# Substitutions in a minibinder against L-2-amino-thiazoline-4-carboxylic acid hydrolase

The target is L-2-amino-thiazoline-4-carboxylic acid hydrolase from Lachnospiraceae.

Target sequence: MSEERMGNERETQINRNAIGHRAAWMGLIYEEAVKAGMDIEDVMRKAIAKRGEKDGEKFRARCEDTSDLSSFREVFLDDLGMSTFDMEVDECTADDLKIQFHYCPLLAAWKDLGMDDGQCAKLCDIAMDGDRNIASAMGLKFDLNGAIAEGCATCRLHFHK

Starting binder: SSPAAREAAREAFYDLLEELVANGTGPADAQAALTQFLEDNPALGDDEAEVRDTPDKIFNGPF

This is the structural model for those sequences.
């Protein structure tokens, strides 16, 4: 049972379904490429990186103070995103933003497709190139310190200077 | 607008949004449908800003 945090439960489920739809396309493309003996990972990472760069540029343009990660948090994390991934912010200072995701709708979609643990872990890491490139566009470093797809209880994201 | 009318308009908004997501509607068609919805539902009042912003978060969000 999901916890009621800040958001509209209906809106959260709609967004989870939308994310799951996109993730399913990503997973099916990857799965069919593997079946065909194609190594598609580099192409997928380039595509995801392009999206992440565009998103990061939008966030950077909206930040009141790009040298302060509390400003980044306000543009990067909205109530819908936080409820969708069941996020918990562990630290937010001028220098560090640490977030835990307690739920991943992308992983849920890949599991529904019947993808194995290794493929799910790979797809999760590829998808994080989005966050890595958001960080790069903001002039930040990014660490993924654990992921649900890898067997951890949460995904642990750390944006920092 | 009355609280009841605003709530009914919000329910209709989420019904439309669910349909657009379920159908895999592309961004341009989704935006057109949502623009028409706003014109048809002045009872939203102060909620109009949320109705304008939520589709972008869902269809164009970083996740």
């Amino acid at each position: 049972m999901s916890e009621e945090r800040m958001g509209n439960e209906r809106e959260t489920q709609i967004n989870r379904n939308a994310i799951g739809h996109r993730a399913a396309w990503m997973g099916l493309i990857y799965e069919e490429a593997v079946k065909a003996g194609m190594d598609i990972e580099d192409v997928m990472r380039k595509a995801i990186a392009k999206r992440g760069e565009k998103d990061g540029e939008k966030f950077r343009a909206r930040c009141e103070d790009t040298s302060d990660l509390s400003s980044f948090r306000e543009v990067f994390l909205d109530d819908l995103g936080m409820s969708t991934f069941d996020m918990e912010v562990d630290e937010c200072t001028a220098d560090d933003l640490k977030i835990q995701f307690h739920y991943c709708p992308l992983l849920a979609a890949w599991k529904d497709l019947g993808m194995d643990d290794g493929q799910c872990a790979k797809l999760c890491d590829i998808a994080m190139d989005g966050d890595r490139n958001i960080a790069s566009a903001m002039g930040l470093k990014f660490d993924l310190n654990g992921a649900i797809a890898e067997g951890c209880a949460t995904c642990r994201l750390h944006f920092h200077k | 607008s009355s609280p009841a009318a605003r709530e009914a308009a919000r329910e209709a908004f989420y019904d439309l949004l669910e349909e657009l997501v379920a159908n895999g509607t592309g961004p341009a068609d989704a935006q057109a449908a949502l623009t028409q919805f706003l014109e048809d539902n002045p009872a939203l009042g102060d909620d109009e800003a949320e109705v304008r912003d939520t589709p972008d978060k869902i269809f164009n969000g970083p996740f």

All structures and binding changes described here are computational predictions, not observations.

## A8K/T54L

A8K/T54L versus the starting design: predicted binding is far stronger, and this candidate becomes the incumbent. The start has no reliable bound arrangement. Now binder L54, in helix 3, rests against target E11, while K8 in helix 1 makes no lasting contact. Leucine plausibly suits the nonpolar stem of that glutamate, though either substitution could contribute.

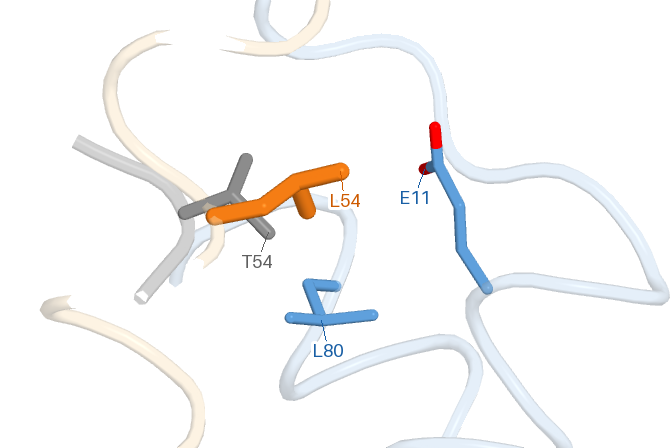
T54L beside target E11 and L80, with the old side chain gray, the new one orange and target residues blue. In every panel, a dashed line is a polar contact in that particular model; some don't hold up in repeat predictions, and the text doesn't count them.

## N60D/G61D/P62Y

Under N60D/G61D/P62Y, predicted affinity moves sharply downward. Binder positions 60 and 61, where helix 3 ends, lose their backbone hydrogen bonds to target R51. Y62 keeps the proline's contact with target F59 and adds D55, without rescuing the candidate. Replacing glycine and proline may reshape this loop.

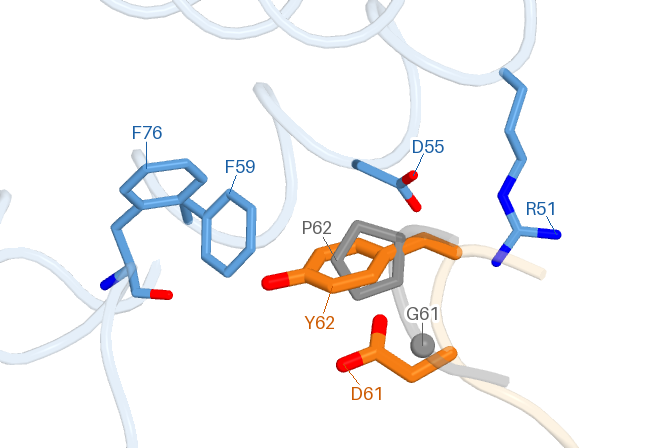
P62Y and G61D with target R51, D55, F59 and F76.

## Y14S/E50D/N60S

Modelled binding after Y14S/E50D/N60S deteriorates greatly, leaving no dependable pose. In the incumbent, binder Y14 in helix 1 lies against target R10 and E11 and hydrogen-bonds to the latter. Serine is too short to cover that surface, making it a likely culprit. However, N60, whose backbone bonds to target R51, and the noncontacting E50 change too.

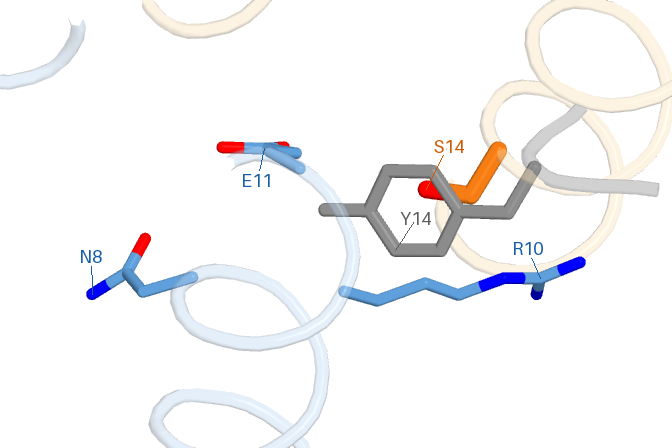
Y14S with target N8, R10 and E11.

## L54T/N60D

With L54T/N60D introduced, computed affinity falls steeply. Binder D60 keeps the backbone bond to target R51 and adds salt bridges to R51 and K58, but T54 loses the leucine's packing on target E11. Since the contacts at 60 look favorable, losing leucine is the likelier cause.

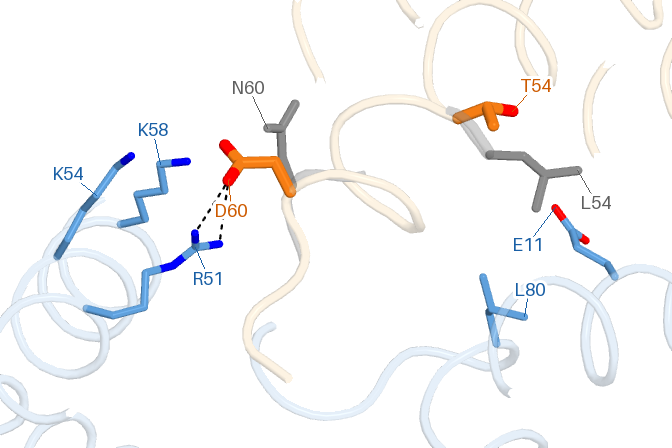
N60D and L54T with target E11, R51, K54, K58 and L80.

## E50H/I58E/F63M

E50H/I58E/F63M versus the incumbent: weaker in the prediction, with a shifted pose. Binder I58 in helix 3 packs against target N15 and bonds to R22 through its backbone, whereas E58 only grazes target L80. The terminal residue, now M63, leaves target I19, F85 and R22 for a patch including C104, A127 and M128. H50 gains a hydrogen bond to target E11. The new contacts apparently do not repay those lost.

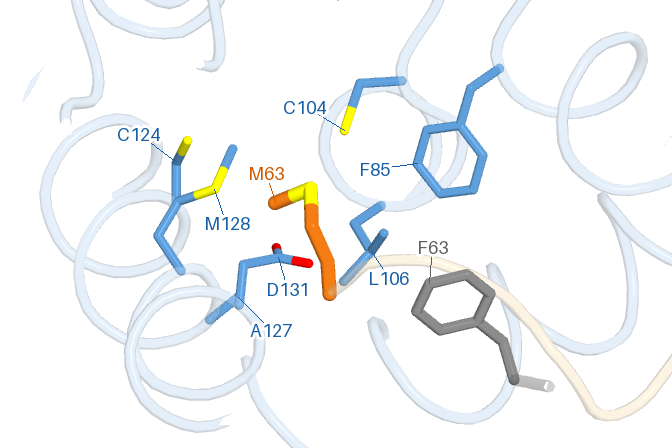
F63M, with the old binder laid onto the new pose, among target F85, C104, L106, C124, A127, M128 and D131.

## D15N/A49G

Under D15N/A49G, predicted affinity barely moves, so the incumbent stays. Binder position 15 in helix 1 trades a salt bridge with target R10 for a hydrogen bond, suggesting that a neutral polar partner suffices here. Position 49 has no persistent contact either way.

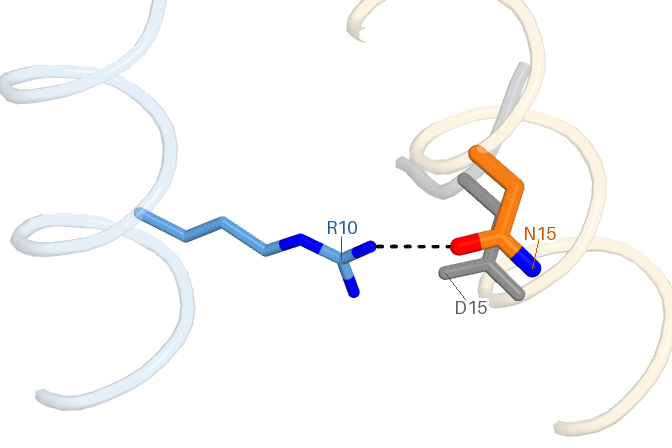
D15N with target R10.

## F13L/N60D

Predicted binding after F13L/N60D improves, and both substitutions enter the incumbent. Binder D60 adds a salt bridge to target R51 while retaining the backbone bond. Position 13 makes no regular target contact before or after, but binder Y14 and I58 now both reach target I14. The gain could come from charge pairing, from subtly altered helix packing, or from both.

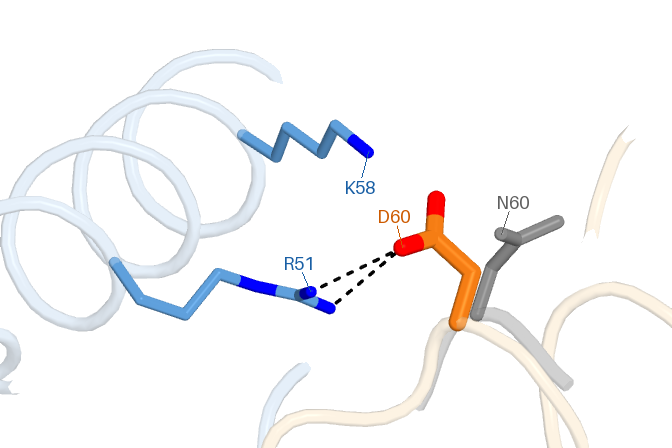
N60D with target R51 and K58.

## D15E/I58A

With D15E/I58A introduced, expected affinity falls heavily and the pose becomes uncertain. Glutamate retains the charge with which binder D15 pairs with target R10, although it is longer. Alanine removes most of the side chain that binder I58 sets against target I14 and N15. Given the earlier tolerance of N15 in the binder, the truncation seems more damaging.

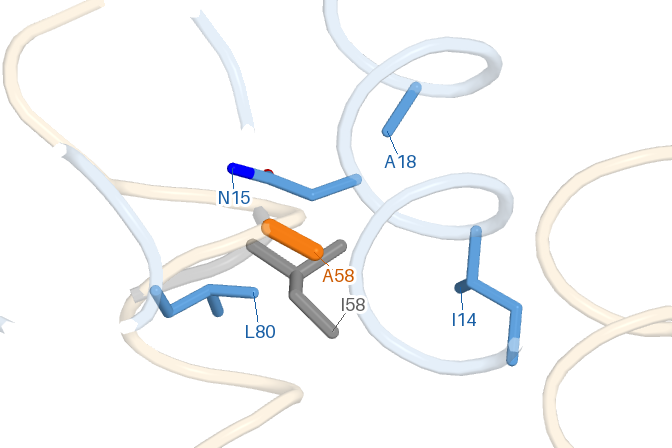
I58A with target I14, N15, A18 and L80.

## E11Q/E18K/F63Y

E11Q/E18K/F63Y versus the incumbent: far weaker by prediction, with no trustworthy pose. Binder E11 and E18, both in helix 1, form salt bridges with target R10, and E18 also touches target I14. Neutralizing one and reversing the other probably spoils the arginine's acidic surroundings. F63Y simultaneously adds a hydroxyl to a ring that sits against target L106 and A127.

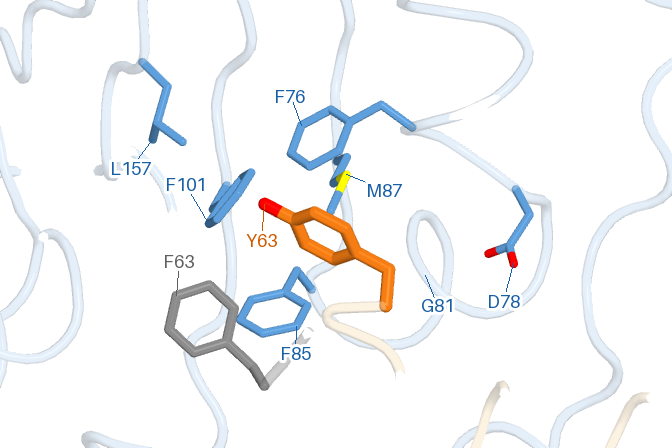
F63Y, with the variant laid onto the earlier design's pose, near target F76, D78, G81, F85, M87, F101 and L157.

## E7R/E19V/P55V

Under E7R/E19V/P55V, computed affinity moves strongly upward, and all three substitutions are carried forward. None of these binder positions touches the target consistently, before or after, so contacts do not explain the gain. Removing proline might steady helix 3, but that is conjecture.

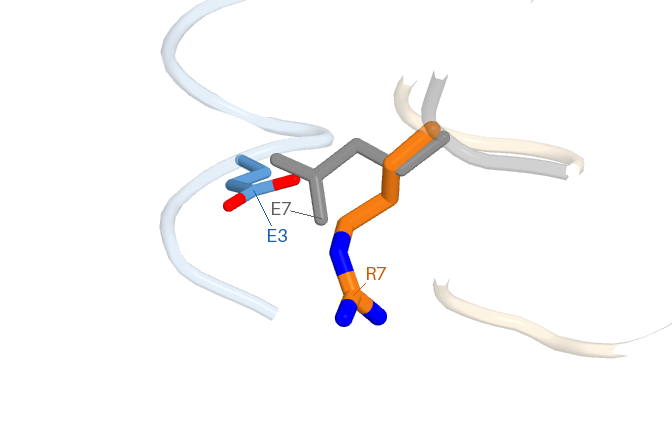
E7R with target E3.

## L17Q/E18Y/V21I

Modelled binding after L17Q/E18Y/V21I deteriorates severely, and no convincing pose remains. In the incumbent's helix 1, L17 and E18 pack against target I14, E18 pairs with target R10, and V21 meets target N17 and A18. The candidate makes a hydrophobic contact polar, removes an acid and enlarges a small side chain. Any of these could disrupt the fit.

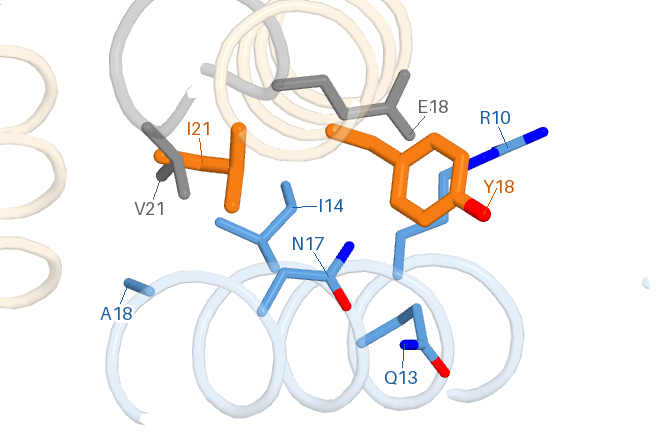
V21I and E18Y with target R10, Q13, I14, N17 and A18.

## R7E/D60A

With R7E/D60A introduced, predicted affinity holds roughly steady, and neither substitution is kept. Binder E7 sits near the like-charged target E3, where R7 has no stable contact. A60 loses the salt bridge to target R51 but preserves the backbone bond. Unless the effects cancel, neither that salt bridge nor R7 is essential, which cautions against crediting them with the earlier gains.

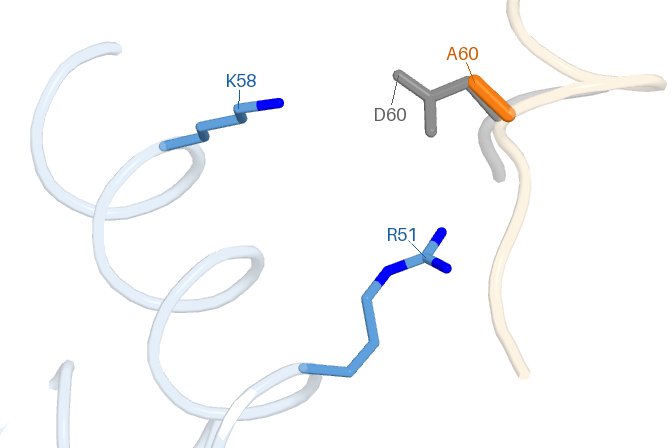
D60A with target R51 and K58.

## V51L/F63Y

V51L/F63Y versus the incumbent: about equivalent in the model, so the incumbent stands. Binder position 51 remains out of steady contact. Y63 keeps the phenylalanine's packing on target I19 and backbone bond to R22, adding contacts with F85 and F101 and a hydrogen bond to D131. These bring no evident net benefit. Tolerance of tyrosine here does point to E11Q/E18K as the earlier problem, although the background has changed.

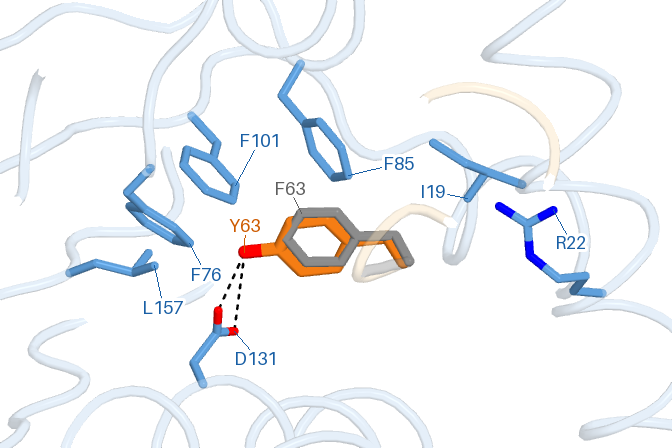
F63Y with target I19, R22, F76, F85, F101, D131 and L157.

## R7L/Y14R

Under R7L/Y14R, expected affinity moves downward. Binder position 7 stays uninvolved with the target. R14 still packs on target R10 and E11 and forms a salt bridge with the latter, but loses the tyrosine's contacts with target G7 and I14. Broad aromatic coverage seems more valuable here than a charge pair.

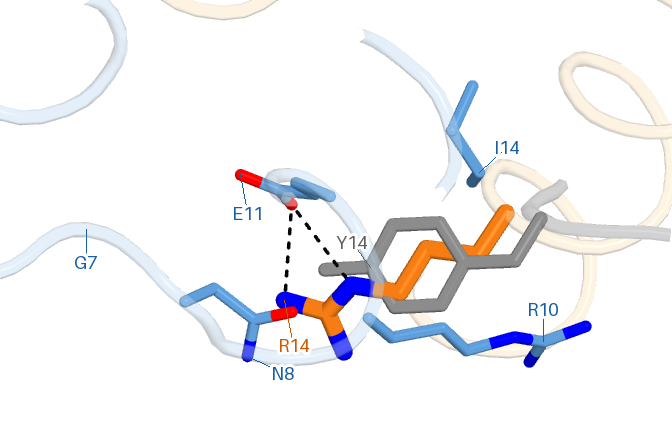
Y14R with target G7, N8, R10, E11 and I14.

## R10A/L54I/I58K

Predicted binding after R10A/L54I/I58K deteriorates markedly, with no reliable pose. Alanine cannot supply binder R10's salt bridge to target E11, and isoleucine reshapes the side chain at 54 that rests on the same glutamate. Lysine brings charge to position 58, where isoleucine packs against target I14 and N15. The blame cannot be divided among them.

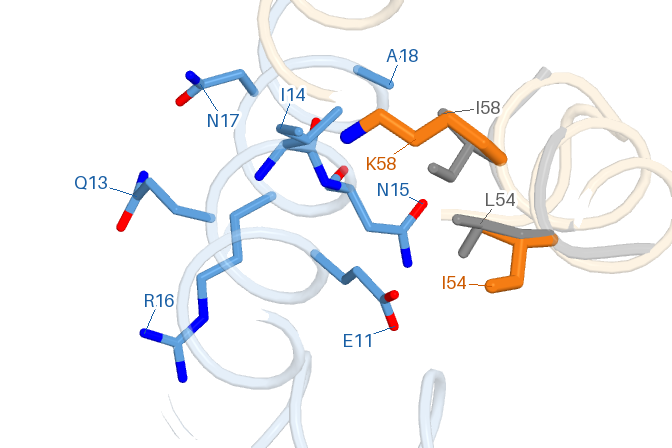
I58K and L54I, with the variant laid onto the earlier design's pose, near target E11, Q13, I14, N15, R16, N17 and A18.

## V21L/I58N

With V21L/I58N introduced, computed affinity falls sharply, and the model cannot place the binder with confidence. Leucine may crowd binder V21's site against target N17 and A18, while asparagine is a polar replacement for I58's hydrophobic contact with target I14. Every candidate altering 21 or 58 fares worse, though always with other substitutions present.

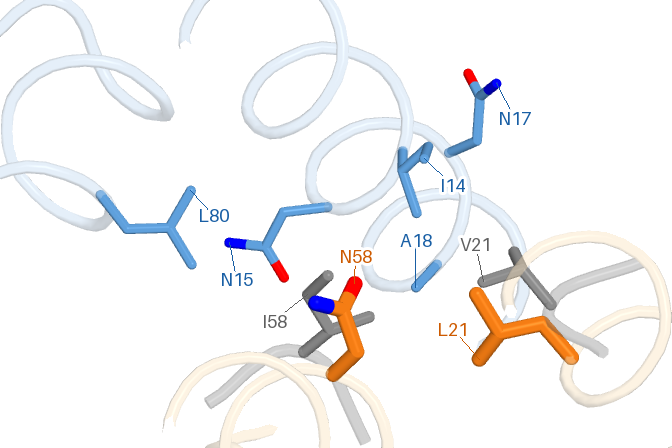
I58N and V21L with target I14, N15, N17, A18 and L80.

## The final design

The best design overall comes from the E7R/E19V/P55V candidate and also carries A8K/T54L and F13L/N60D. It has a confidently modelled interface and is predicted to bind far more strongly than the start.

Final binder: SSPAARRKAREALYDLLEVLVANGTGPADAQAALTQFLEDNPALGDDEAEVRDLVDKIFDGPF

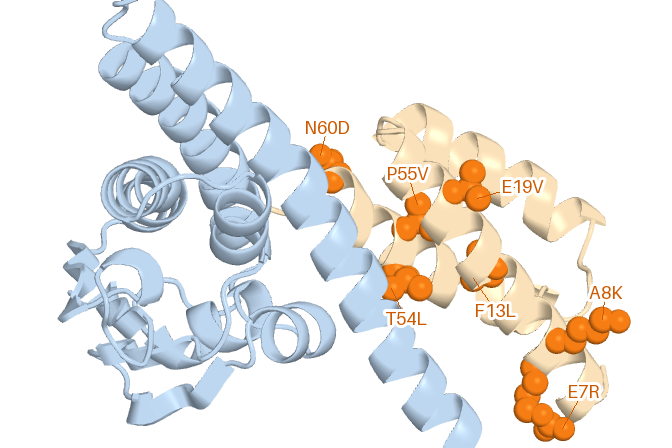
The final complex, with the target pale blue, the binder pale orange and side chains that differ from the start as orange spheres.

## What this target wants from a binder

The predictions favor a binder whose helices 1 and 3 cover the target's helical stretch from G7 to R22. Around target I14, they favor aromatic Y14 and hydrophobic L17 and I58, with compact V21 against target N17 and A18. Target E11 is best met by binder L54 for packing, Y14 for a hydrogen bond and R10 for a salt bridge. Target R10 favors acids at binder 11 and 18, while 15 can be aspartate or asparagine.

Near the binder's C-terminus, K57 pairs with target D78, although no candidate tests it. The backbone at 60 and 61 bonds to target R51, and the charge at 60 appears optional. Position 63 accepts phenylalanine or tyrosine, which pack on target I19 and bond through the backbone to R22.

The predictions argue against small, polar or charged replacements for binder I58, losing the ring at 14, threonine at 54, stripping the acids around target R10, enlarging V21, and replacing G61 and P62 together. Each warning rests on combined substitutions. Extra contacts alone do not guarantee a predicted gain, and positions away from the interface can matter greatly.